# Fitting a nanobody to an ArsR/SmtB transcription factor

How do you hold on to a protein surface that is both charged and oily? On this ArsR/SmtB family transcription factor from Caldimonas, arginines and acidic residues lie among a tyrosine, small nonpolar side chains and exposed backbone. Every polar group a binder covers loses water and needs a replacement partner, while the nonpolar patches call for a matching shape.

Target sequence: MSETRTDLAQHDAQLVFEQAAELFGLLAAPMRLRIISELCEGERNVSQLLERTGATQANMSQHLAMLYRAGVLTRRRDGSQVYYRLGDRRLAGLCRTLCTDVAAGLHASVPRDP

Starting nanobody: EVQLAESGGGLVEPGGSLRLSCAASGRTSGIFLLGWGRQAPGKQRELVATISTIGITYYVDSVKGRFTISRDNAKNTVYLQMNSLKPEDTAVYYCNAERDIGETDSEDSWGQGTQVTVSS

Folding the sequences together gives this model.
């Protein structure tokens, strides 16, 4: 009964920023961004991710475990293969937009004829 | 081992609501994901919703906007609020827990299931 609406709103806002910061921390690695990018269009198994990224199996396993345990990825087993996918397409959209914008900036820095 | 006890299933009319709950007990240290799967007759079990310890959620597309998952970390309990239920939601709903067992390994546990039937 002693809590006010302002206290609850400040608590909720702090939780939002804490959870968002953890998500941005998960995204703050080039390999993890690459994995998310490779999963934007659908699920892939570990062999497909290794082939597309050039990572070692140990490095890939570590990054996949971090993303999976945080809930960013879901997975399913099909025989001996494990397939990963993004859990929420909004994250895929955010990553695609950001990476596309960065790539456009890099291309715009290439010298051009006058 | 993790023990999972589901409750809250039942019979409901289309458009109705149910709230499932599941309490995890036993070897609960290292649980990083709690969730729900479902299996309709003649179909494979599908993941419905999960929630991580940091509150990141996943929903299968067919339930987005209608189902809400939440957890009480102090009680190791997960809830699924199911609104706007449709006949195609009819299934046995299973509680799921995934527990960290070291390095990159994990162990999944499933409950016995609770029947949800949506029919007119």
């Amino acid at each position: 009964m002693s809590e006010t609406r302002t206290d609850l709103a400040q608590h909720d806002a702090q939780l939002v920023f804490e959870q968002a910061a953890e998500l941005f921390g998960l995204l703050a690695a080039p390999m993890r961004l690459r994995i998310i990018s490779e999963l934007c269009e659908g699920e892939r198994n570990v062999s497909q991710l290794l082939e597309r990224t050039g990572a070692t199996q140990a490095n890939m396993s570590q990054h996949l475990a971090m993303l999976y345990r945080a809930g960013v990825l879901t997975r399913r087993r099909d025989g001996s293969q494990v397939y990963y996918r993004l859990g929420d397409r909004r994250l895929a959209g955010l990553c695609r937009t950001l990476c596309t914008d960065v790539a456009a900036g890099l291309h715009a820095s290439v010298p051009r004829d006058p | 081992e993790v023990q999972l006890a589901e409750s809250g299933g039942g019979l409901v009319e289309p458009g109705g609501s149910l709230r499932l709950s599941c309490a995890a007990s036993g070897r609960t240290s290292g649980i990083f994901l709690l969730g729900w799967g479902r299996q309709a007759p003649g179909k494979q079990r599908e993941l419905v919703a999960t929630i991580s310890t940091i509150g990141i959620t996943y929903y299968v597309d067919s339930v987005k906007g209608r189902f809400t998952i939440s957890r009480d970390n102090a009680k190791n309990t997960v809830y699924l609020q199911m609104n706007s239920l449709k006949p195609e939601d009819t299934a046995v709903y299973y509680c799921n827990a995934e527990r960290d067992i070291g390095e990159t390994d994990s162990e999944d546990s499933w409950g016995q299931g609770t029947q949800v039937t949506v029919s007119s």

All structures and binding effects described here are computed, not measured. Residues are numbered sequentially along each chain, not by an antibody scheme.

In the starting model, Phe32 in the nanobody's CDR1 loop rests against target Tyr68 and Arg69. CDR2 covers target Glu22, the stretch from Ala70 to Thr74, and Gly87, while an acidic CDR3 faces target Arg69 and Arg75. Each trial mutates the incumbent, the best nanobody so far, and is compared with it.

## Trial 1: Ile54→Tyr

Ile54→Tyr, in CDR2, performs about as well as the incumbent in silico. Isoleucine touches target Glu22, and the larger tyrosine also reaches Leu23 and Ala70. There seems to be room for a ring, but the wider contact brings no clear gain, so Ile54 stays.

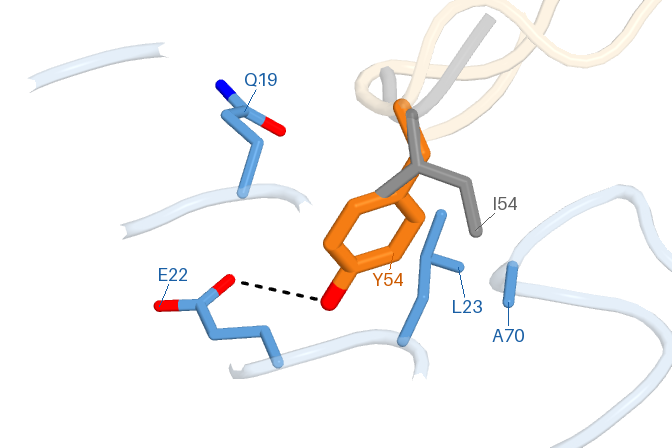
Ile54→Tyr near target Gln19, Glu22, Leu23 and Ala70, with the old binder overlaid on the new pose, the old side chain gray, the new one orange and target residues blue. Here and below, any dashes link polar atoms that lie close in one sampled model; some don't hold up in repeat predictions, and the text doesn't count them.

## Trial 2: Phe32→Met

With Phe32→Met in CDR1, the nanobody is far less likely to bind, by the model. Phenylalanine lies against target Tyr68 and Arg69, whereas the methionine variant has no reliable placement. Methionine is hydrophobic too, but its flexible chain may be a poor substitute for a flat, rigid ring.

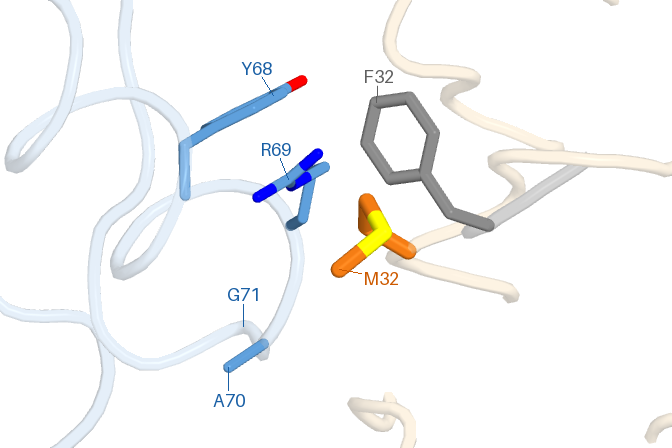
Phe32→Met beside target Tyr68, Arg69, Ala70 and Gly71.

## Trial 3: Phe32→Val

Phe32→Val is predicted to be severely damaging. Again the model cannot settle on a complex. Short, branched valine probably cannot cover target Tyr68 and Arg69 as the ring does. Together with methionine, it suggests that hydrophobicity alone is not enough here.

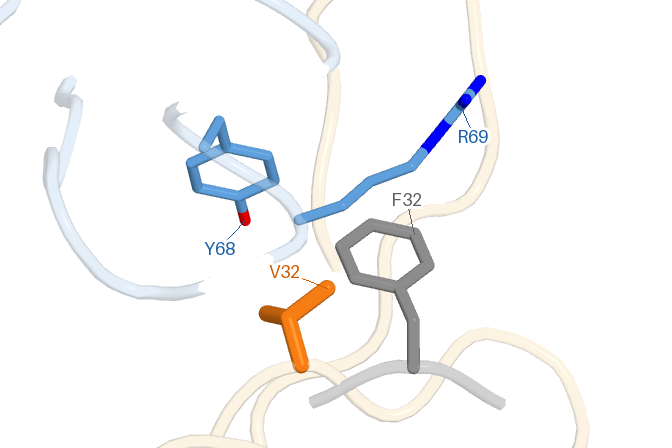
Phe32→Val beside target Tyr68 and Arg69.

## Trial 4: Glu98→Tyr

Glu98→Tyr, in CDR3, underperforms by a wide margin in silico. The glutamate nestles against target Tyr68, hydrogen-bonds to it and forms a salt bridge with Arg75. With tyrosine, no dependable binding mode emerges. A neutral ring cannot supply that salt bridge, and its bulk may add to the cost.

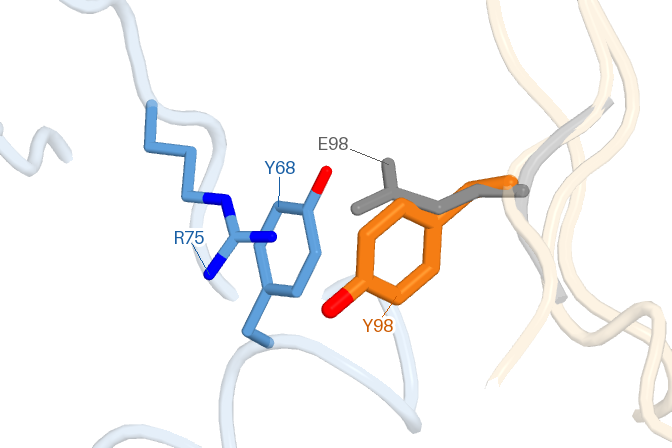
Glu98→Tyr overlaid on the earlier pose, with target Tyr68 and Arg75.

## Trial 5: Leu33→Tyr/Ile54→Arg

Leu33→Tyr/Ile54→Arg is far inferior by the score. In the incumbent, CDR1's Leu33 grazes target Tyr68 and Gly71, and Ile54 meets Glu22. Arginine could in principle pair with that glutamate, but the variant's position is too uncertain to show it. Either mutation could be responsible.

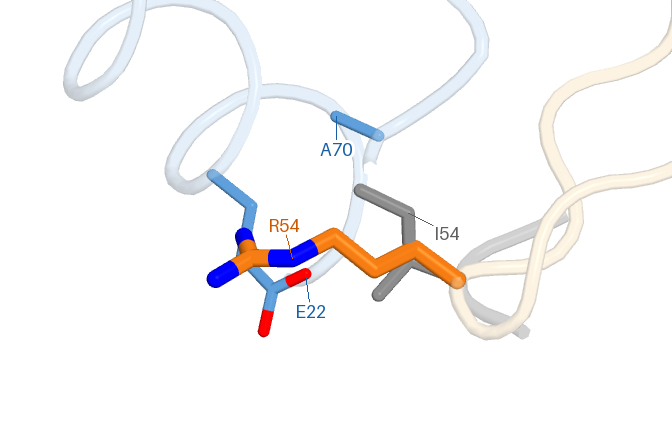
Ile54→Arg overlaid on the earlier pose, with target Glu22 and Ala70.

## Trial 6: Ile54→Leu/Asp100→Ala/Glu103→Pro/Ser106→Asp

Ile54→Leu/Asp100→Ala/Glu103→Pro/Ser106→Asp is predicted to bind more tightly and becomes the incumbent. Leu54 keeps the contact with target Glu22 and adds Ala70.

In CDR3, the charges are rearranged. Ala100 gives up aspartate's salt bridge to target Arg69 and simply leans against that residue. Meanwhile Asp106 replaces serine's hydrogen bond to Arg75 with salt bridges to both arginines. Pro103 preserves a backbone hydrogen bond to Arg69 and may stiffen the loop, and the binder's Thr104 trades target Ala65 for Gln62.

An acid shared between neighboring arginines is a plausible source of the gain, but the four mutations cannot be credited separately.

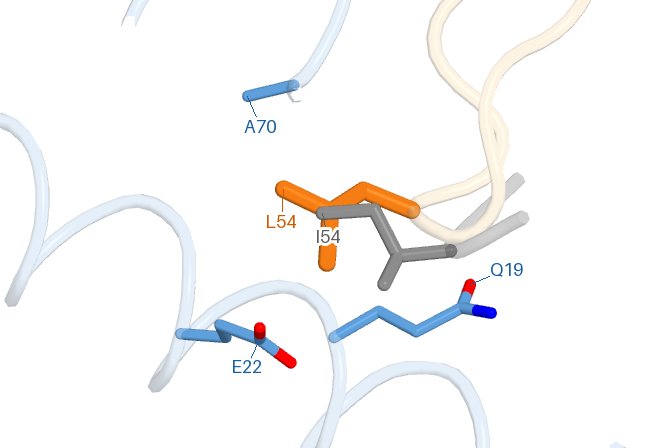
Ile54→Leu near target Gln19, Glu22 and Ala70.

## Trial 7: Phe32→Tyr/Ile56→Leu/Tyr58→Asp/Ala100→Trp

The model predicts weaker binding for Phe32→Tyr/Ile56→Leu/Tyr58→Asp/Ala100→Trp, so it is dropped. Tyr32 and Trp100 keep their predecessors' partners. In CDR2, Leu56 extends from target Gly71 to Val72 and Asp88, while Asp58 keeps Thr74, loses Gly87 and gains a salt bridge to Arg85. The binder's Leu54 also reaches target Leu23.

CDR3 gives ground, however. Thr104 leaves target Ser61 and Gln62, and Asp105 loses its backbone hydrogen bond to Arg69. Those losses may outweigh the gains, though which mutation causes them is unclear.

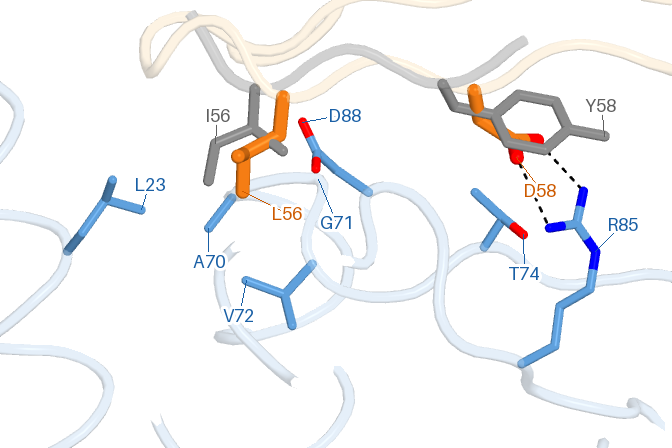
Ile56→Leu and Tyr58→Asp among target Gly71, Val72, Thr74, Arg85 and Asp88.

## Trial 8: Phe32→Glu/Ser52→Val/Glu98→Trp/Asp106→Trp

Phe32→Glu/Ser52→Val/Glu98→Trp/Asp106→Trp falls far below the incumbent in silico. No trustworthy complex is found. The variant removes the ring at 32, both acids that pair with target Arg75, and the CDR2 serine hydroxyl that hydrogen-bonds to the backbone of target Ala70. Any of these losses could matter.

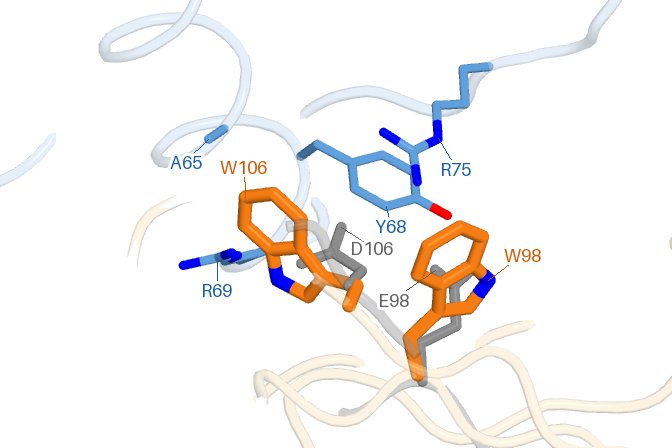
Glu98→Trp and Asp106→Trp overlaid on the earlier pose, with target Ala65, Tyr68, Arg69 and Arg75.

## Trial 9: Phe32→Asp/Leu54→Gln/Thr104→Trp/Asp106→Trp

For Phe32→Asp/Leu54→Gln/Thr104→Trp/Asp106→Trp, the model makes binding much less likely. It cannot place the variant with any assurance. Two nonpolar side chains turn polar, while bulky tryptophans replace the threonine beside target Ser61 and Gln62 and the aspartate that pairs with Arg69 and Arg75. Losing Phe32 could suffice, given the earlier single mutations, so this says little about the other positions.

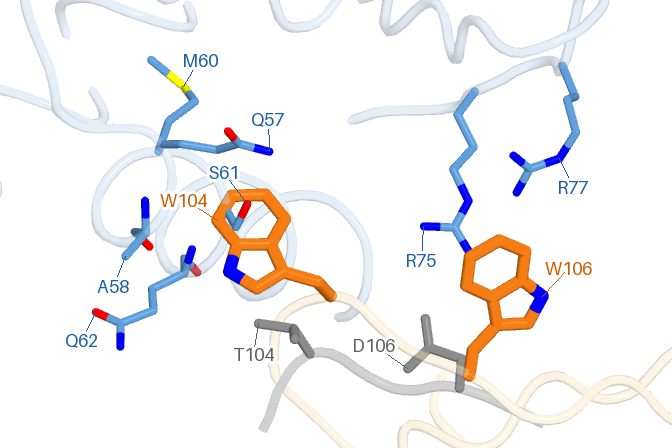
Thr104→Trp and Asp106→Trp overlaid on the earlier pose, near target Ser61, Gln62, Arg75 and Arg77.

## Trial 10: Phe32→Trp/Leu33→Asp/Asp105→Tyr/Asp106→Glu

Phe32→Trp/Leu33→Asp/Asp105→Tyr/Asp106→Glu is predicted to be highly damaging. Its docking is unresolved. Position 32 stays aromatic and 106 stays acidic, but both grow, which may spoil their fit around target Arg69. The variant also puts a charge where Leu33 brushes target Tyr68 and removes one at 105, whose backbone hydrogen-bonds to Arg69. These effects cannot be separated.

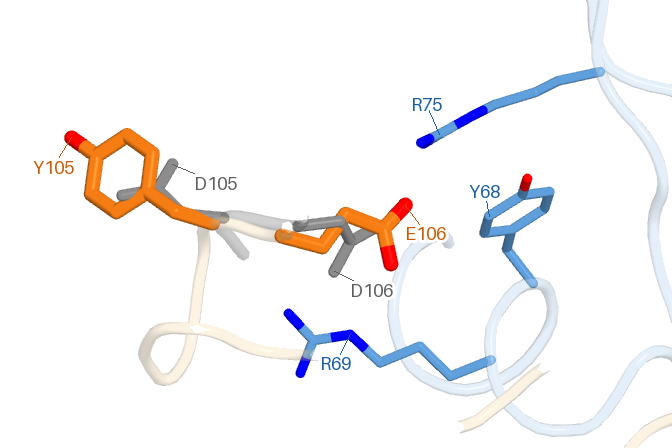
Asp105→Tyr and Asp106→Glu overlaid on the earlier pose, with target Tyr68, Arg69 and Arg75.

## Trial 11: Phe32→Trp/Ile56→Met/Tyr58→Lys/Ala100→Glu

By the score, Phe32→Trp/Ile56→Met/Tyr58→Lys/Ala100→Glu is greatly inferior. The incumbent's Ile56 and Tyr58 cover target Gly71, Thr74 and Gly87, but their replacements yield no credible interface. Nor does offering target Arg69 an acid at 100 rescue the set. Trp32 is shared with the previous trial, which makes it a suspect without proving the case.

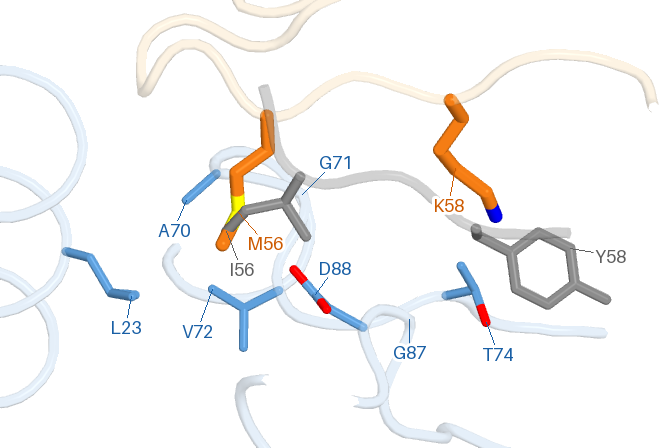
Ile56→Met and Tyr58→Lys among target Leu23, Gly71, Val72, Thr74, Gly87 and Asp88.

## Trial 12: Tyr58→Phe/Gly102→Ala

Tyr58→Phe/Gly102→Ala is predicted to bind far more weakly. Just a hydroxyl removed and a methyl added leave the model unsure where the nanobody sits. Tyr58 rests on target Thr74 and Gly87, and Gly102 in CDR3 hydrogen-bonds to Arg69 through its backbone. Glycine allows backbone angles that alanine resists, so the loop may be distorted, although the lost hydroxyl cannot be ruled out.

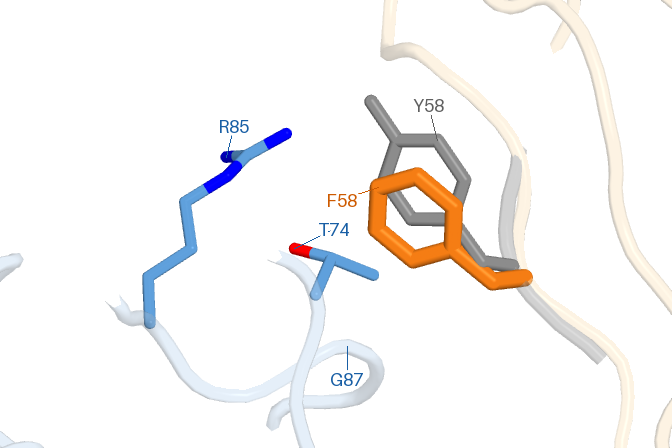
Tyr58→Phe overlaid on the earlier pose, with target Thr74, Arg85 and Gly87.

## Trial 13: Glu98→Trp

Glu98→Trp underperforms badly in silico. The glutamate's bonds to target Tyr68 and Arg75 give way to an undetermined binding mode. Tyrosine and tryptophan have now each had this effect alone, suggesting that the position needs the carboxylate, lacks room for a ring, or both.

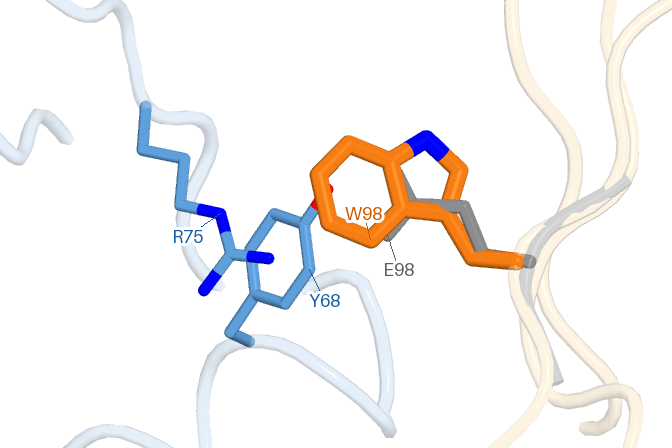
Glu98→Trp overlaid on the earlier pose, with target Tyr68 and Arg75.

## Trial 14: Thr57→Ala/Asp108→Glu

Thr57→Ala/Asp108→Glu is predicted to be advantageous, and both mutations carry forward. Neither original residue has a lasting contact with the target. Afterward, Ala57 in CDR2 only skims target Gly87, Glu108 in CDR3 still has no stable partner, and the binder's Thr104 regains target Ala65. The contacts do little to explain the gain, which may come from subtle changes in loop shape.

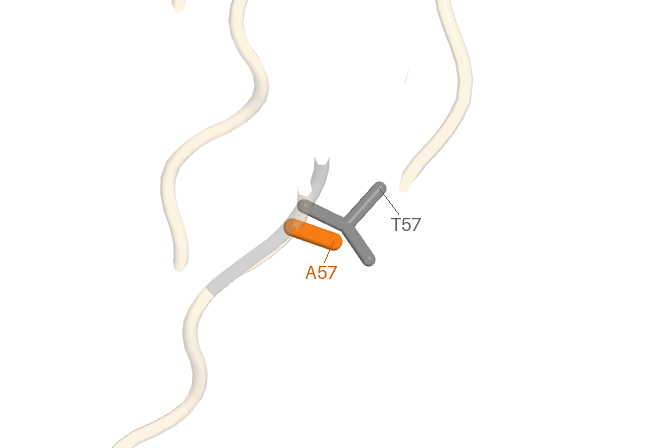
Thr57→Ala, with no target residue near enough to be drawn.

## Trial 15: Phe32→Tyr/Pro103→Ile

Phe32→Tyr/Pro103→Ile is much less likely to bind, by the model. Yet the interface looks similar. Tyr32 still meets target Tyr68 and Arg69, and Ile103 keeps the backbone hydrogen bond to Arg69 while adding Gln62. The only contact lost is between the binder's Thr104 and target Ala65, which hardly accounts for so large a drop. A poorly accommodated hydroxyl at 32 or a loop loosened by losing proline could contribute.

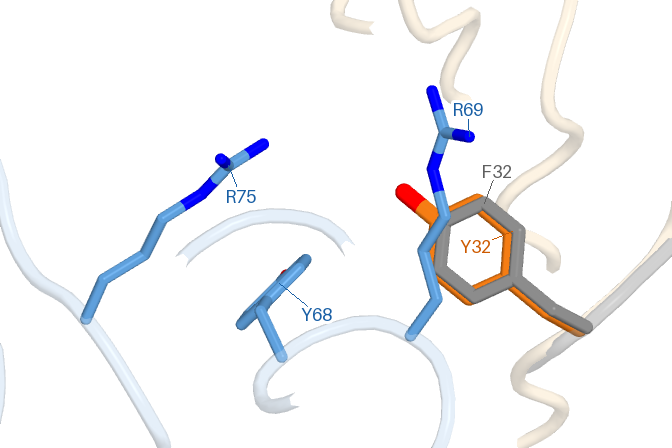
Phe32→Tyr near target Tyr68, Arg69 and Arg75.

## Trial 16: Phe32→Glu/Glu98→Tyr/Gly102→Gln/Thr104→Ile

Much weaker binding is predicted for Phe32→Glu/Glu98→Tyr/Gly102→Gln/Thr104→Ile. The model offers no convincing arrangement. Gln102 replaces the glycine that bonds to target Arg69, and Ile104 removes a hydroxyl beside target Ser61, Gln62 and Ala65. Neither can be judged here, because losing Phe32 and introducing Tyr98 were each costly alone.

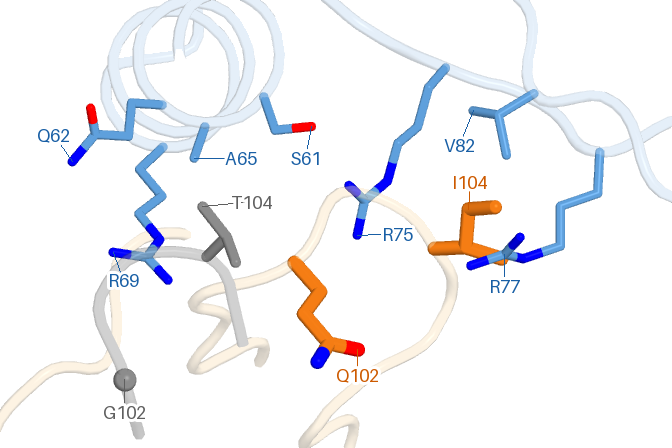
Gly102→Gln and Thr104→Ile overlaid on the earlier pose, near target Ser61, Gln62, Ala65, Arg69 and Arg75.

## Trial 17: Tyr58→Asn

Tyr58→Asn outperforms the incumbent in silico and replaces it. Asparagine keeps tyrosine's contacts with target Thr74 and Gly87 and adds hydrogen bonds to the backbone of Gly71 and Asp88. The binder's Thr104 loses target Ala65, but the net effect is favorable.

Loops often leave backbone polar groups available, and a short amide that both donates and accepts hydrogen bonds seems well matched to these. Aspartate, lysine and phenylalanine appeared here only in combinations, so this is the one clean comparison at 58.

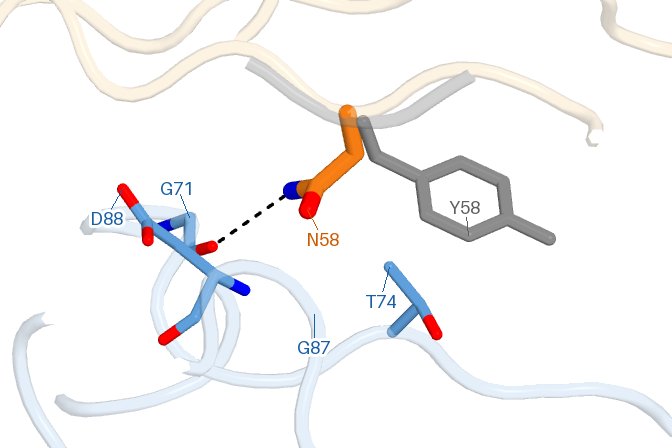
Tyr58→Asn among target Gly71, Thr74, Gly87 and Asp88.

## The resulting nanobody

The best design overall carries Ile54→Leu/Thr57→Ala/Tyr58→Asn/Asp100→Ala/Glu103→Pro/Ser106→Asp/Asp108→Glu. It is far superior to the start by the score, although the model is only moderately sure of its interface.

Final sequence: EVQLAESGGGLVEPGGSLRLSCAASGRTSGIFLLGWGRQAPGKQRELVATISTLGIANYVDSVKGRFTISRDNAKNTVYLQMNSLKPEDTAVYYCNAERAIGPTDDEESWGQGTQVTVSS

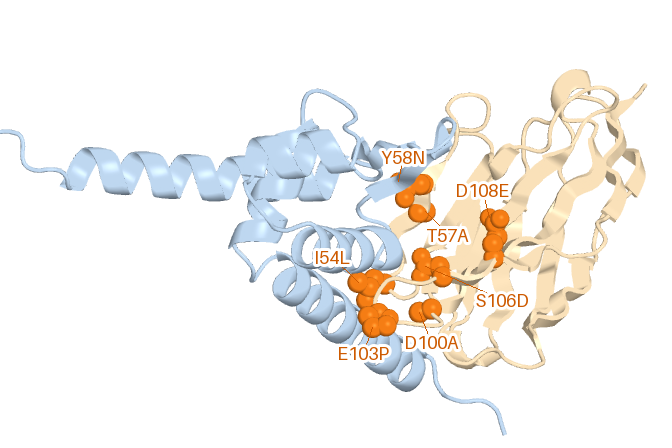
The final complex, with the target pale blue, the binder pale orange and side chains that differ from the start as orange spheres.

## What this target wants from a binder

The predictions favor an interface built around target Tyr68, Arg69 and Arg75. The best-supported binder residues are Phe32, whose ring lies against Tyr68 and Arg69, and Glu98, which bonds to Tyr68 and Arg75. Asp106 pairs with both arginines, and the backbones of Gly102, Pro103 and Asp105 hold Arg69. Small Ala100 and Thr104 complete the CDR3 surface, though none of these last six positions was tested alone.

In CDR2, the predictions favor asparagine at 58 to hydrogen-bond with the target's loop backbone. The best design also keeps the Ser52 hydroxyl against the backbone of target Ala70, with nonpolar Leu54 and Ile56 around target Leu23, Ala70 and Gly71. Position 54 tolerates tyrosine as well.

The clearest things to avoid, by the model, are replacing Phe32 and putting a large aromatic residue at 98. Changes to Gly102, Pro103 or Asp106 deserve caution, on weaker evidence from combined mutations. Extra contact alone is no guarantee of a gain: the predictions appear to favor compact polar groups that meet a specific partner, in loops that keep their hold on target Arg69.